Student: This site on a cyclic nucleotide-binding domain-containing protein from Actinomycetota mixes greasy side chains with charges of both signs. How does a nanobody complement both kinds of surface?

Target: MLTEIHHLREFKIFEELNERELEVIASIANTDEVETGTILTRVGTSPSTLYLIMKGLVSIMTSGPEGEQVTVDQVGPGHIVGWSALTGTQMYTASTVTAEPSTLIVINGRKLRQIFEVNNHIGYRVLKGIGYTLARRMAAIETKIAVNSGGKG

Starting nanobody: QVQLVESGGGLVQAGGSLRLSCAASERSLSKYDMGWFRQAPGKEREFVAAIIRSFSNTDYADSVKGRFTISRDNNKNTISLQMNSLKPEDTAVYYCAAAEDAIFYRRPESWDHWGQGTQVTVSS

Predicted complex (target, then binder):
């Protein structure tokens, strides 16, 4: 299902884009409904897809000592997973799975990077927003790591 | 800069209702995720409800689902928590919270601005 512009406006990474710029992004975006337990990204695999959460909850996963999957944290509406598809890293850095029935905007990373190459203003604004989100996620994860290690500072 | 002020707390008998309100010093809460947390004596602050800016999504702690309703009033620049069928275990100080991006909204650490709190006491 094609994605409408007003849905894209709900995401901070697109906040600074005008209507015409959002139309370009919408032209390569699809809105999908997925069930609980749907794997969106797998750590170490080739990053191809960016996912934007309209509704639902997505777990960020890591491997435990015996290879079991452990939830590090969860993100909800207005947030994204799979941003490795935009940053040019060779692999996804985390595994993610839906924790409940979810509605996602699905964007092909190659097509989105091509848009950035043609229009650097779109690229700059979107990647700036991703940088802000990453910084906030990193701060939250650092706090959680300190608690889990028992070495709280 | 956002300063939050809660109101509407008080004493109520079990089974009763209260409506909490949270007003901001700034004119627009539309860019903020908003939430309610509560803290009972001797316990940690716990999540009650959130209304997330993106898609106006709402979520509730299991202990209050079906009894509490969070809502946003853009005309008055407030959020509210309607609390029905109150129980003694709902007794706590209730805090309003705001963040431009409450990534992990069920965790108190994801919230940037907090009110001073309003006491809710439910007698048996």
């Amino acid at each position: 299902m094609l994605t409408e512009i007003h849905h894209l406006r709900e995401f901070k990474i697109f906040e600074e884009l005008n209507e015409r710029e959002l139309e370009v992004i919408a032209s390569i975006a699809n809105t999908d409904e997925v069930e609980t337990g749907t794997i969106l990204t797998r750590v170490g695999t080739s990053p191809s897809t960016l996912y934007l959460i309209m509704k639902g909850l997505v777990s960020i996963m890591t491997s435990g000592p015996e290879g079991e999957q452990v939830t590090v944290d969860q993100v909800g509406p207005g947030h994204i997973v799979g941003w490795s598809a935009l940053t040019g890293t060779q692999m996804y850095t985390a595994s993610t799975v839906t924790a409940e029935p979810s509605t996602l905007i699905v964007i092909n990373g190659r097509k989105l990077r091509q848009i950035f190459e043609v229009n650097n203003h779109i690229g700059y604004r979107v990647l700036k927003g991703i940088g802000y989100t990453l910084a906030r996620r990193m701060a939250a994860i650092e706090t959680k790591i300190a608690v889990n290690s028992g070495g709280k500072g | 800069q956002v300063q939050l002020v809660e109101s509407g707390g008080g004493l109520v008998q079990a089974g009763g209702s209260l409506r909490l309100s949270c007003a901001a010093s700034e004119r627009s809460l539309s860019k903020y995720d908003m939430g309610w947390f509560r803290q009972a004596p001797g316990k940690e602050r716990e999540f009650v409800a959130a209304i997330i800016r993106s898609f106006s999504n709402t979520d509730y702690a299991d202990s209050v689902k079906g009894r509490f309703t969070i809502s946003r009033d853009n005309n008055k620049n407030t959020i509210s928590l309607q609390m029905n069928s109150l129980k003694p275990e709902d007794t706590a100080v209730y805090y309003c919270a705001a963040a431009e991006d409450a990534i992990f909204y069920r965790r108190p650490e994801s919230w940037d601005h907090w009110g001073q709190g309003t006491q809710v006491t439910v007698s048996s």

Tutor: Every structure and outcome here is computed rather than measured. Swaps are in the binder, and numbering is sequential along each chain, not by antibody convention.

Student: Were the binder to carry p.Glu100Ala and p.Ala102Leu in its CDR3 loop, how would it fare?

Tutor: Likely worse than the start, our baseline. Binder Glu100 grazes target Lys12 and Tyr132, and Ala102 grazes target His79. The variant has no reliable pose, and such light contacts don't explain why.

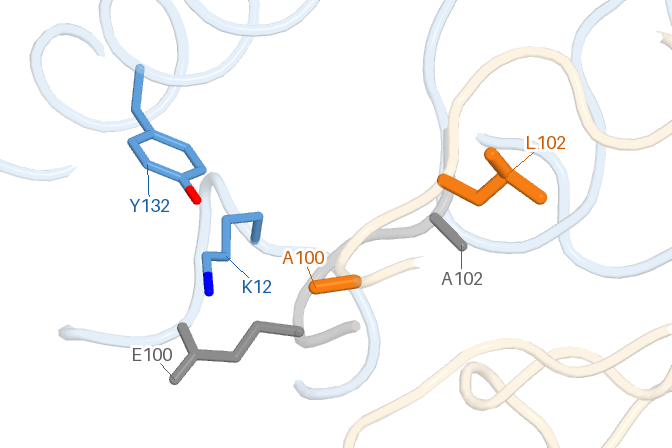
The swaps p.Glu100Ala and p.Ala102Leu (old side chains gray, new orange) appear with target Lys12 and Tyr132 (blue). These views use one predicted model apiece and draw its polar contacts as dashes; the description keeps to bonds found in a majority of the models.

Student: Is the p.Ser54Gly, p.Phe104Trp variant worse than the baseline?

Tutor: Yes, it is predicted worse. In CDR2, Ser54 hydrogen-bonds to the target's Glu10 backbone; in CDR3, Phe104 rests against target Asp73, Val75 and Ala140. Glycine adds flexibility and tryptophan bulk, and either might explain the uncertain docking.

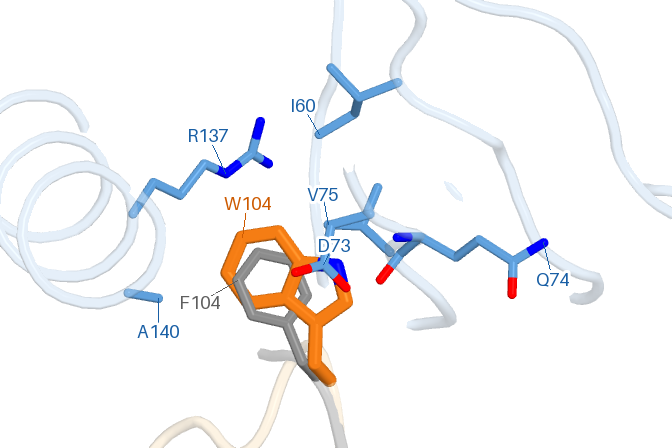
Overlaid on the earlier pose, p.Phe104Trp appears with target Asp73, Val75 and Ala140.

Student: Suppose CDR2 takes p.Arg53Leu and p.Phe55Trp. Is that an upgrade?

Tutor: No, a predicted downgrade, without a dependable pose. Binder Arg53 only brushes the target, but Phe55 nestles against target His7, Glu10, Phe11 and Met54, where a larger ring may not fit.

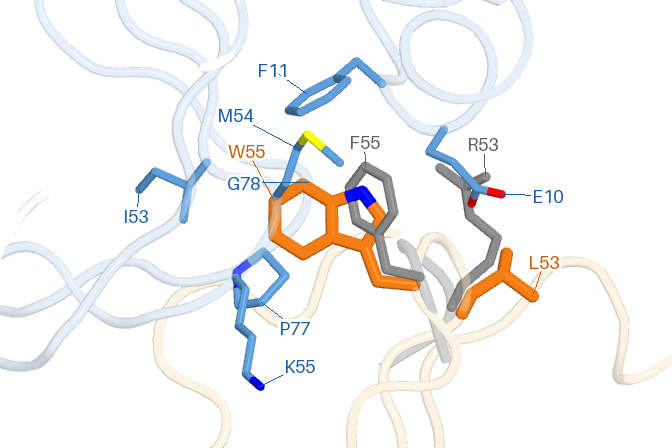
Overlaid on the earlier pose, p.Arg53Leu and p.Phe55Trp appear with target Glu10, Phe11 and Met54.

Student: Is p.Ile52Val with p.Phe104Leu predicted to improve on the baseline?

Tutor: No, a step backward. CDR2's Ile52 skims target Pro77, while Phe104 is more engaged. Both swaps shrink nonpolar side chains, perhaps costing packing, though the new contacts are uncertain.

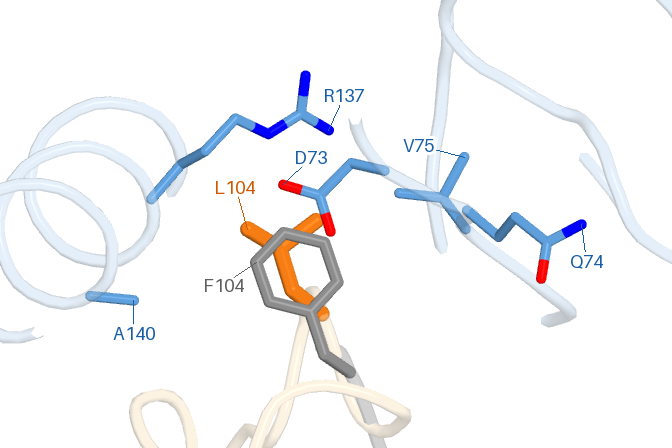
Target Asp73, Val75 and Ala140 are drawn with p.Phe104Leu.

Student: Do p.Glu100Val and p.Tyr105Thr in CDR3 represent an improvement?

Tutor: No, a predicted regression. Binder Glu100 is peripheral, and Tyr105 hardly reaches target Leu57. Their contacts don't explain why the variant cannot be placed confidently.

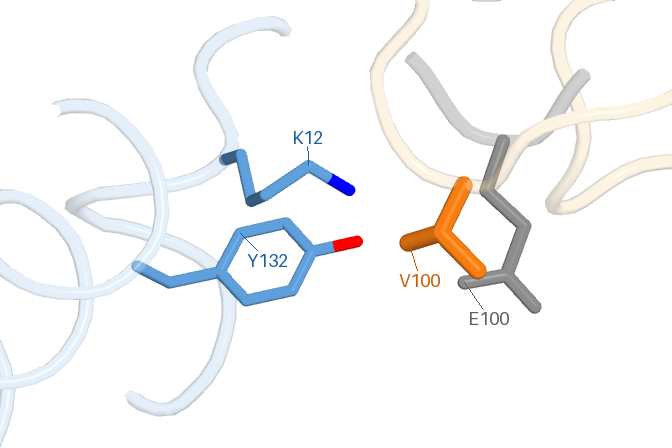
Target Lys12 and Tyr132 are drawn with p.Glu100Val.

Student: True or false: with p.Arg53Lys and p.Ile103Phe, binding roughly matches the baseline?

Tutor: False; it is predicted worse, with no settled pose. Lysine keeps position 53's charge. CDR3's Ile103 lies against target His79 and Arg137, which phenylalanine might crowd, but neither swap is tested alone.

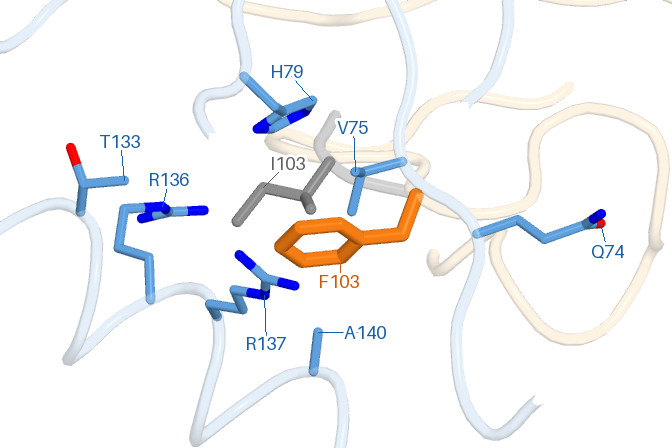
Target His79 and Arg137 are drawn with p.Ile103Phe.

Student: How would a binder carrying p.Phe55Gln and p.Asp101Val fare?

Tutor: Likely worse. CDR3's Asp101 hydrogen-bonds to target His79, which valine's side chain cannot do, and glutamine replaces Phe55's ring with a polar amide. Either loss could account for the unresolved pose.

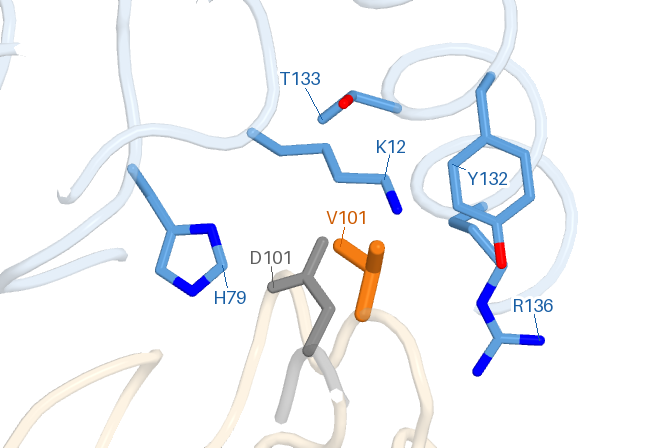
Target His79 and Arg136 are drawn with p.Asp101Val.

Student: Is the p.Phe55Thr, p.Asp101Thr variant worse than the baseline?

Tutor: Yes, predicted worse, and again not reliably docked. Threonine can hydrogen-bond, but supplies neither a ring for target Phe11 and Met54 nor a negative charge near target His79 and Arg136.

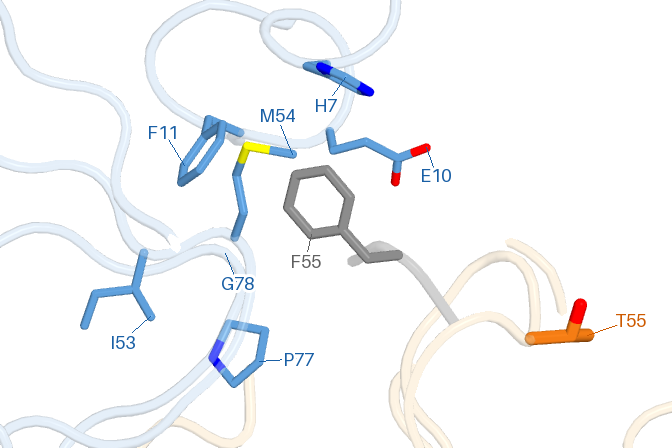
Overlaid on the earlier pose, p.Phe55Thr appears with target His7, Phe11 and Met54.

Student: Would swapping in p.Ile103His and p.Asp112Lys be an upgrade?

Tutor: No, an expected downgrade, with no trustworthy pose. CDR3's Asp112 forms a salt bridge with target Arg136, which lysine would probably repel. Histidine also makes binder Ile103's packing position more polar.

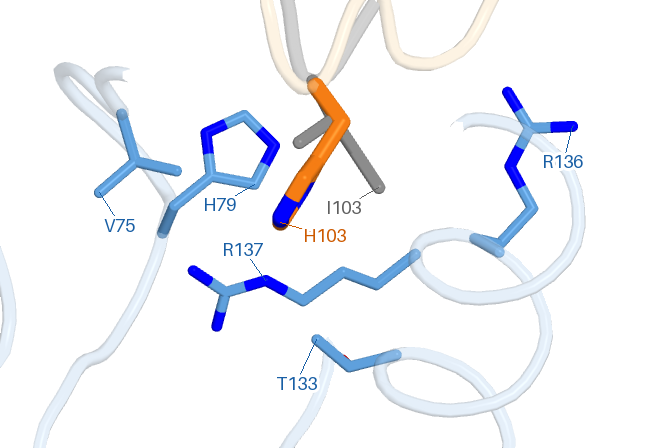
Target His79, Arg136 and Arg137 are drawn with p.Ile103His.

Student: Is p.Ser54Ala with p.Tyr105Gln predicted to be an improvement?

Tutor: Yes, a large one, and both swaps enter the baseline. Binder Ala54 loses serine's hydrogen bond but stays against target Pro77, while Gln105 packs against target Leu57, which tyrosine only grazed. That hydrogen bond seems dispensable, though this round cannot divide the credit.

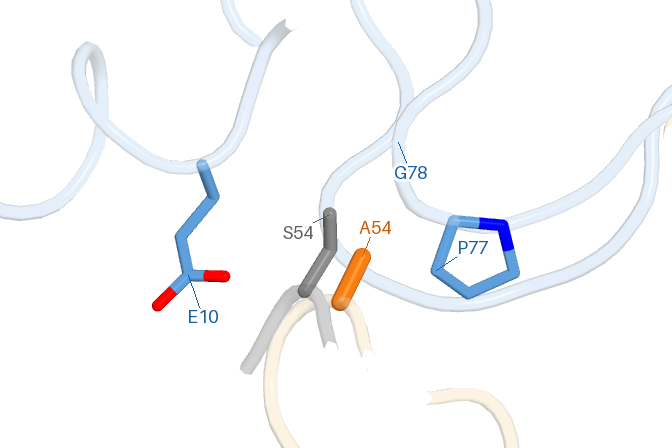
Target Glu10, Pro77 and Gly78 are drawn with p.Ser54Ala.

Student: Do p.Asn57Thr in CDR2 and p.Arg107Lys in CDR3 improve binding?

Tutor: No, predicted binding is about the same, so the baseline stays. Binder Thr57 keeps target Pro77 but loses Lys55. Lys107 copies arginine, hydrogen-bonding to the target's Val72 backbone and pairing with its Asp73, while remaining near its like-charged Lys144.

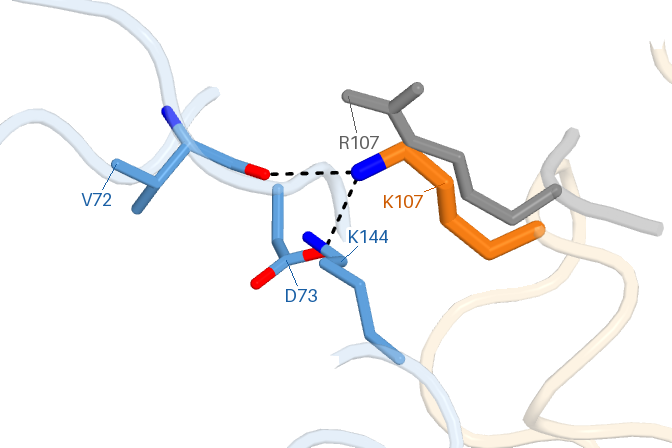
Target Val72, Asp73 and Lys144 are drawn with p.Arg107Lys.

Student: True or false: p.Phe104Val with p.Gln105Tyr binds about as well as the baseline?

Tutor: False; it is predicted far worse. Binder Phe104 spans target Asp73, Val75, Arg137, Ala140 and Ile141; valine keeps only Asp73. Restoring tyrosine also loosens contact with target Leu57. Contacts gained elsewhere apparently don't compensate.

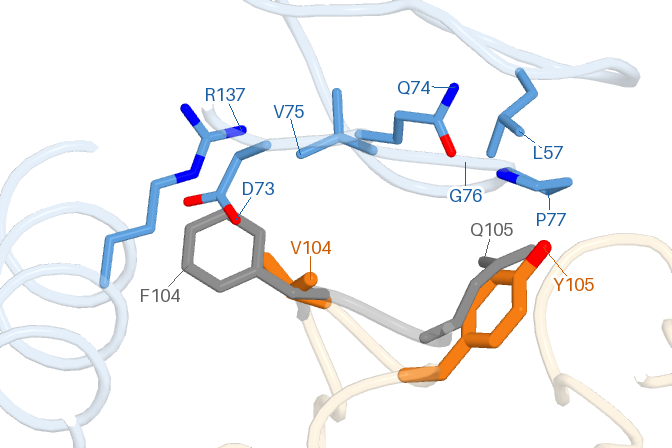
Target Leu57, Asp73 and Val75 are drawn with p.Phe104Val and p.Gln105Tyr.

Student: Were CDR3 to carry p.Phe104Gln and p.Ser110Ile, how would the binder fare?

Tutor: Likely far worse, with no convincing pose. Binder Ser110 merely skims target Ala140, so losing Phe104's broad nonpolar face is the more obvious suspect, though isoleucine could contribute.

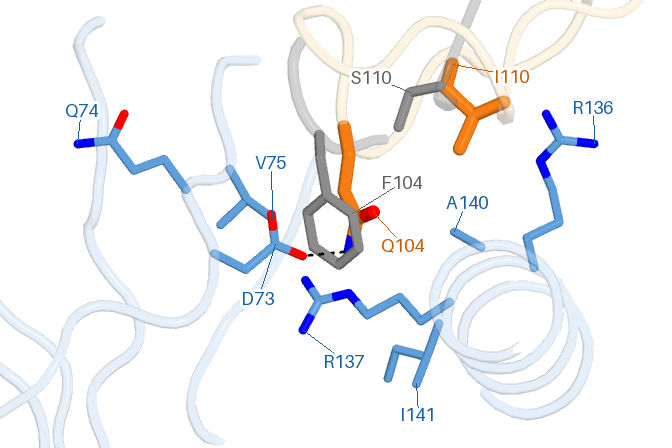
Target Val75, Arg137 and Ala140 are drawn with p.Phe104Gln and p.Ser110Ile.

Student: Is the p.Asn57Ser, p.Arg107Ser variant worse than the baseline?

Tutor: No, it is predicted better, and both swaps carry forward. Binder Ser57 keeps target Pro77 but loses Lys55. Ser107 gives up the bonds to target Val72 and Asp73, but removes a positive charge near target Lys144. Binder Glu109 now meets that lysine, and Asp112 regains its salt bridge with target Arg136. Relieved repulsion is plausible, since Lys107 kept the charge without benefit, but neither swap is isolated.

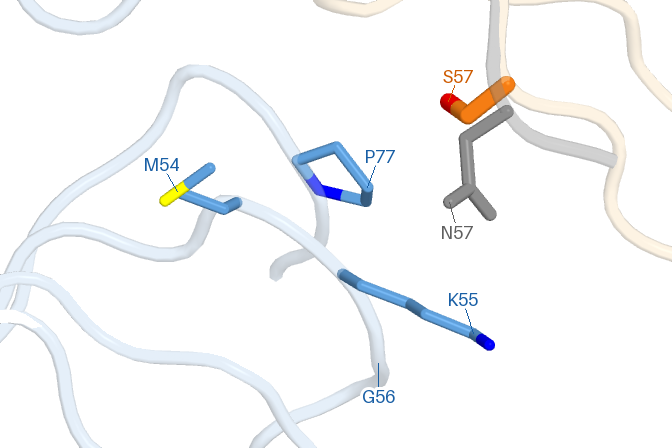
Target Lys55 and Pro77 are drawn with p.Asn57Ser.

Student: Suppose p.Ile52Phe and p.Asp112Glu go in. An upgrade?

Tutor: No, a large predicted downgrade. Binder Phe52 presses on target Pro77, Glu112 keeps the bridge to target Arg136, and Arg53 gains one to target Glu10. However, binder Ala54 and Glu109 lose their packing on target Pro77 and Lys144, respectively. The larger side chains may shift the loops, but the contacts don't clearly explain so steep a drop.

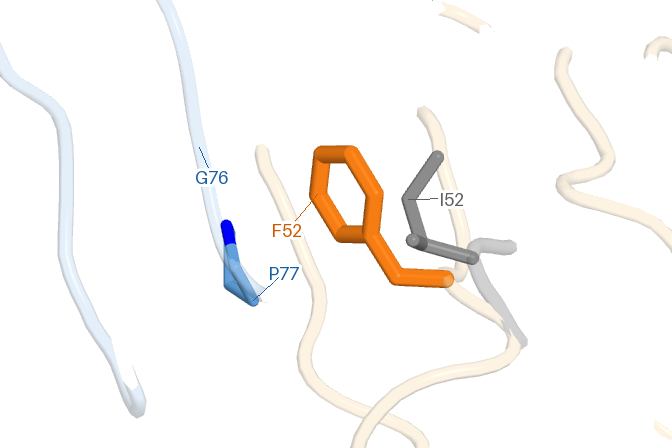
Target Gly76 and Pro77 are drawn with p.Ile52Phe.

Student: Is p.Phe55Leu with p.Gln105Lys predicted to be an improvement?

Tutor: No, a big step backward, leaving the pose uncertain. Leucine is greasy but lacks Phe55's flat ring. Binder Gln105 by now only brushes target Leu57 and its surroundings, where lysine adds a charge. Either change could be responsible.

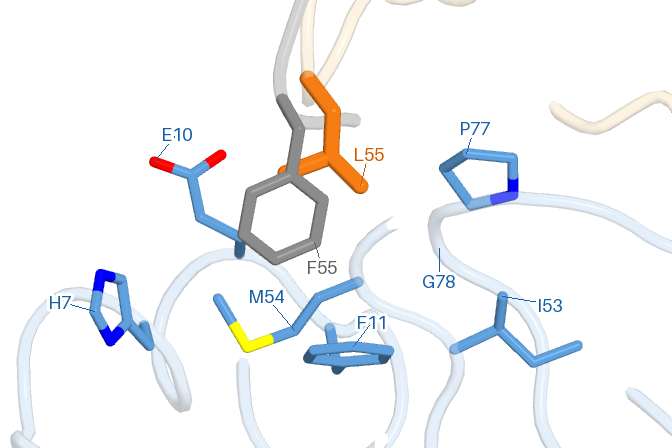
Target His7, Phe11 and Met54 are drawn with p.Phe55Leu.

Student: Do p.Phe104Leu and p.Arg106Lys in CDR3 represent an improvement?

Tutor: No, a large predicted regression. Binder Leu104 retains target Asp73 but loses Val75, Arg137 and Ala140. Lys106 scarcely reaches target Leu57, where arginine packed, and binder Ala54 loses target Pro77. Both replacements seem too small to cover the same surface.

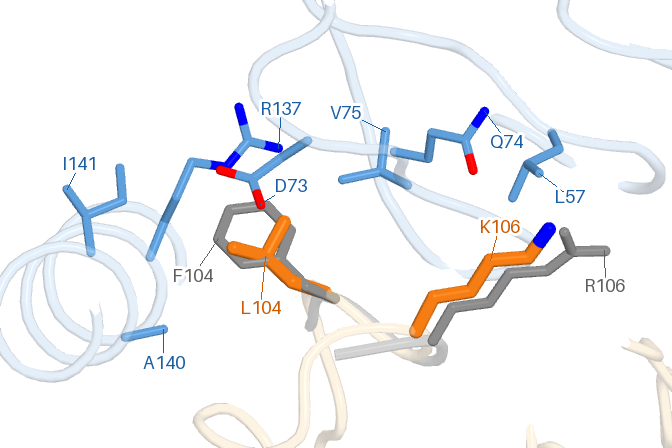
Target Leu57, Asp73 and Val75 are drawn with p.Phe104Leu and p.Arg106Lys.

Student: Which design is best overall?

Tutor: The one with p.Ser54Ala, p.Asn57Ser, p.Tyr105Gln and p.Arg107Ser. It is predicted to bind far better than the start, with a confidently modelled interface.

Final nanobody: QVQLVESGGGLVQAGGSLRLSCAASERSLSKYDMGWFRQAPGKEREFVAAIIRAFSSTDYADSVKGRFTISRDNNKNTISLQMNSLKPEDTAVYYCAAAEDAIFQRSPESWDHWGQGTQVTVSS

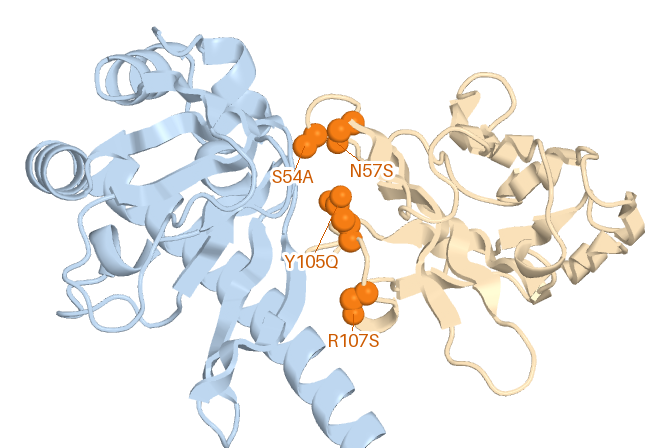
The final complex shows the target pale blue, the binder pale orange and side chains changed from the start as orange spheres.

Student: What does this target want from a binder?

Tutor: The predictions favor two phenylalanines: binder Phe55 against target His7, Glu10, Phe11 and Met54, and binder Phe104 against target Asp73, Val75, Arg137 and Ala140. Around target His79 and Arg136, they favor the binder's hydrogen-bonding Asp101, aliphatic Ile103 and salt-bridging Asp112. They also favor small residues at binder positions 54, 57 and 107, glutamine at 105, and Arg106 reaching target Leu57.

Avoid resizing either phenylalanine or making it polar, removing the charge at 101 or 112, or enlarging 52 and 112 together. Positive charge near target Lys144 may also be a liability. Because the swaps come in pairs, each single-position preference remains an inference.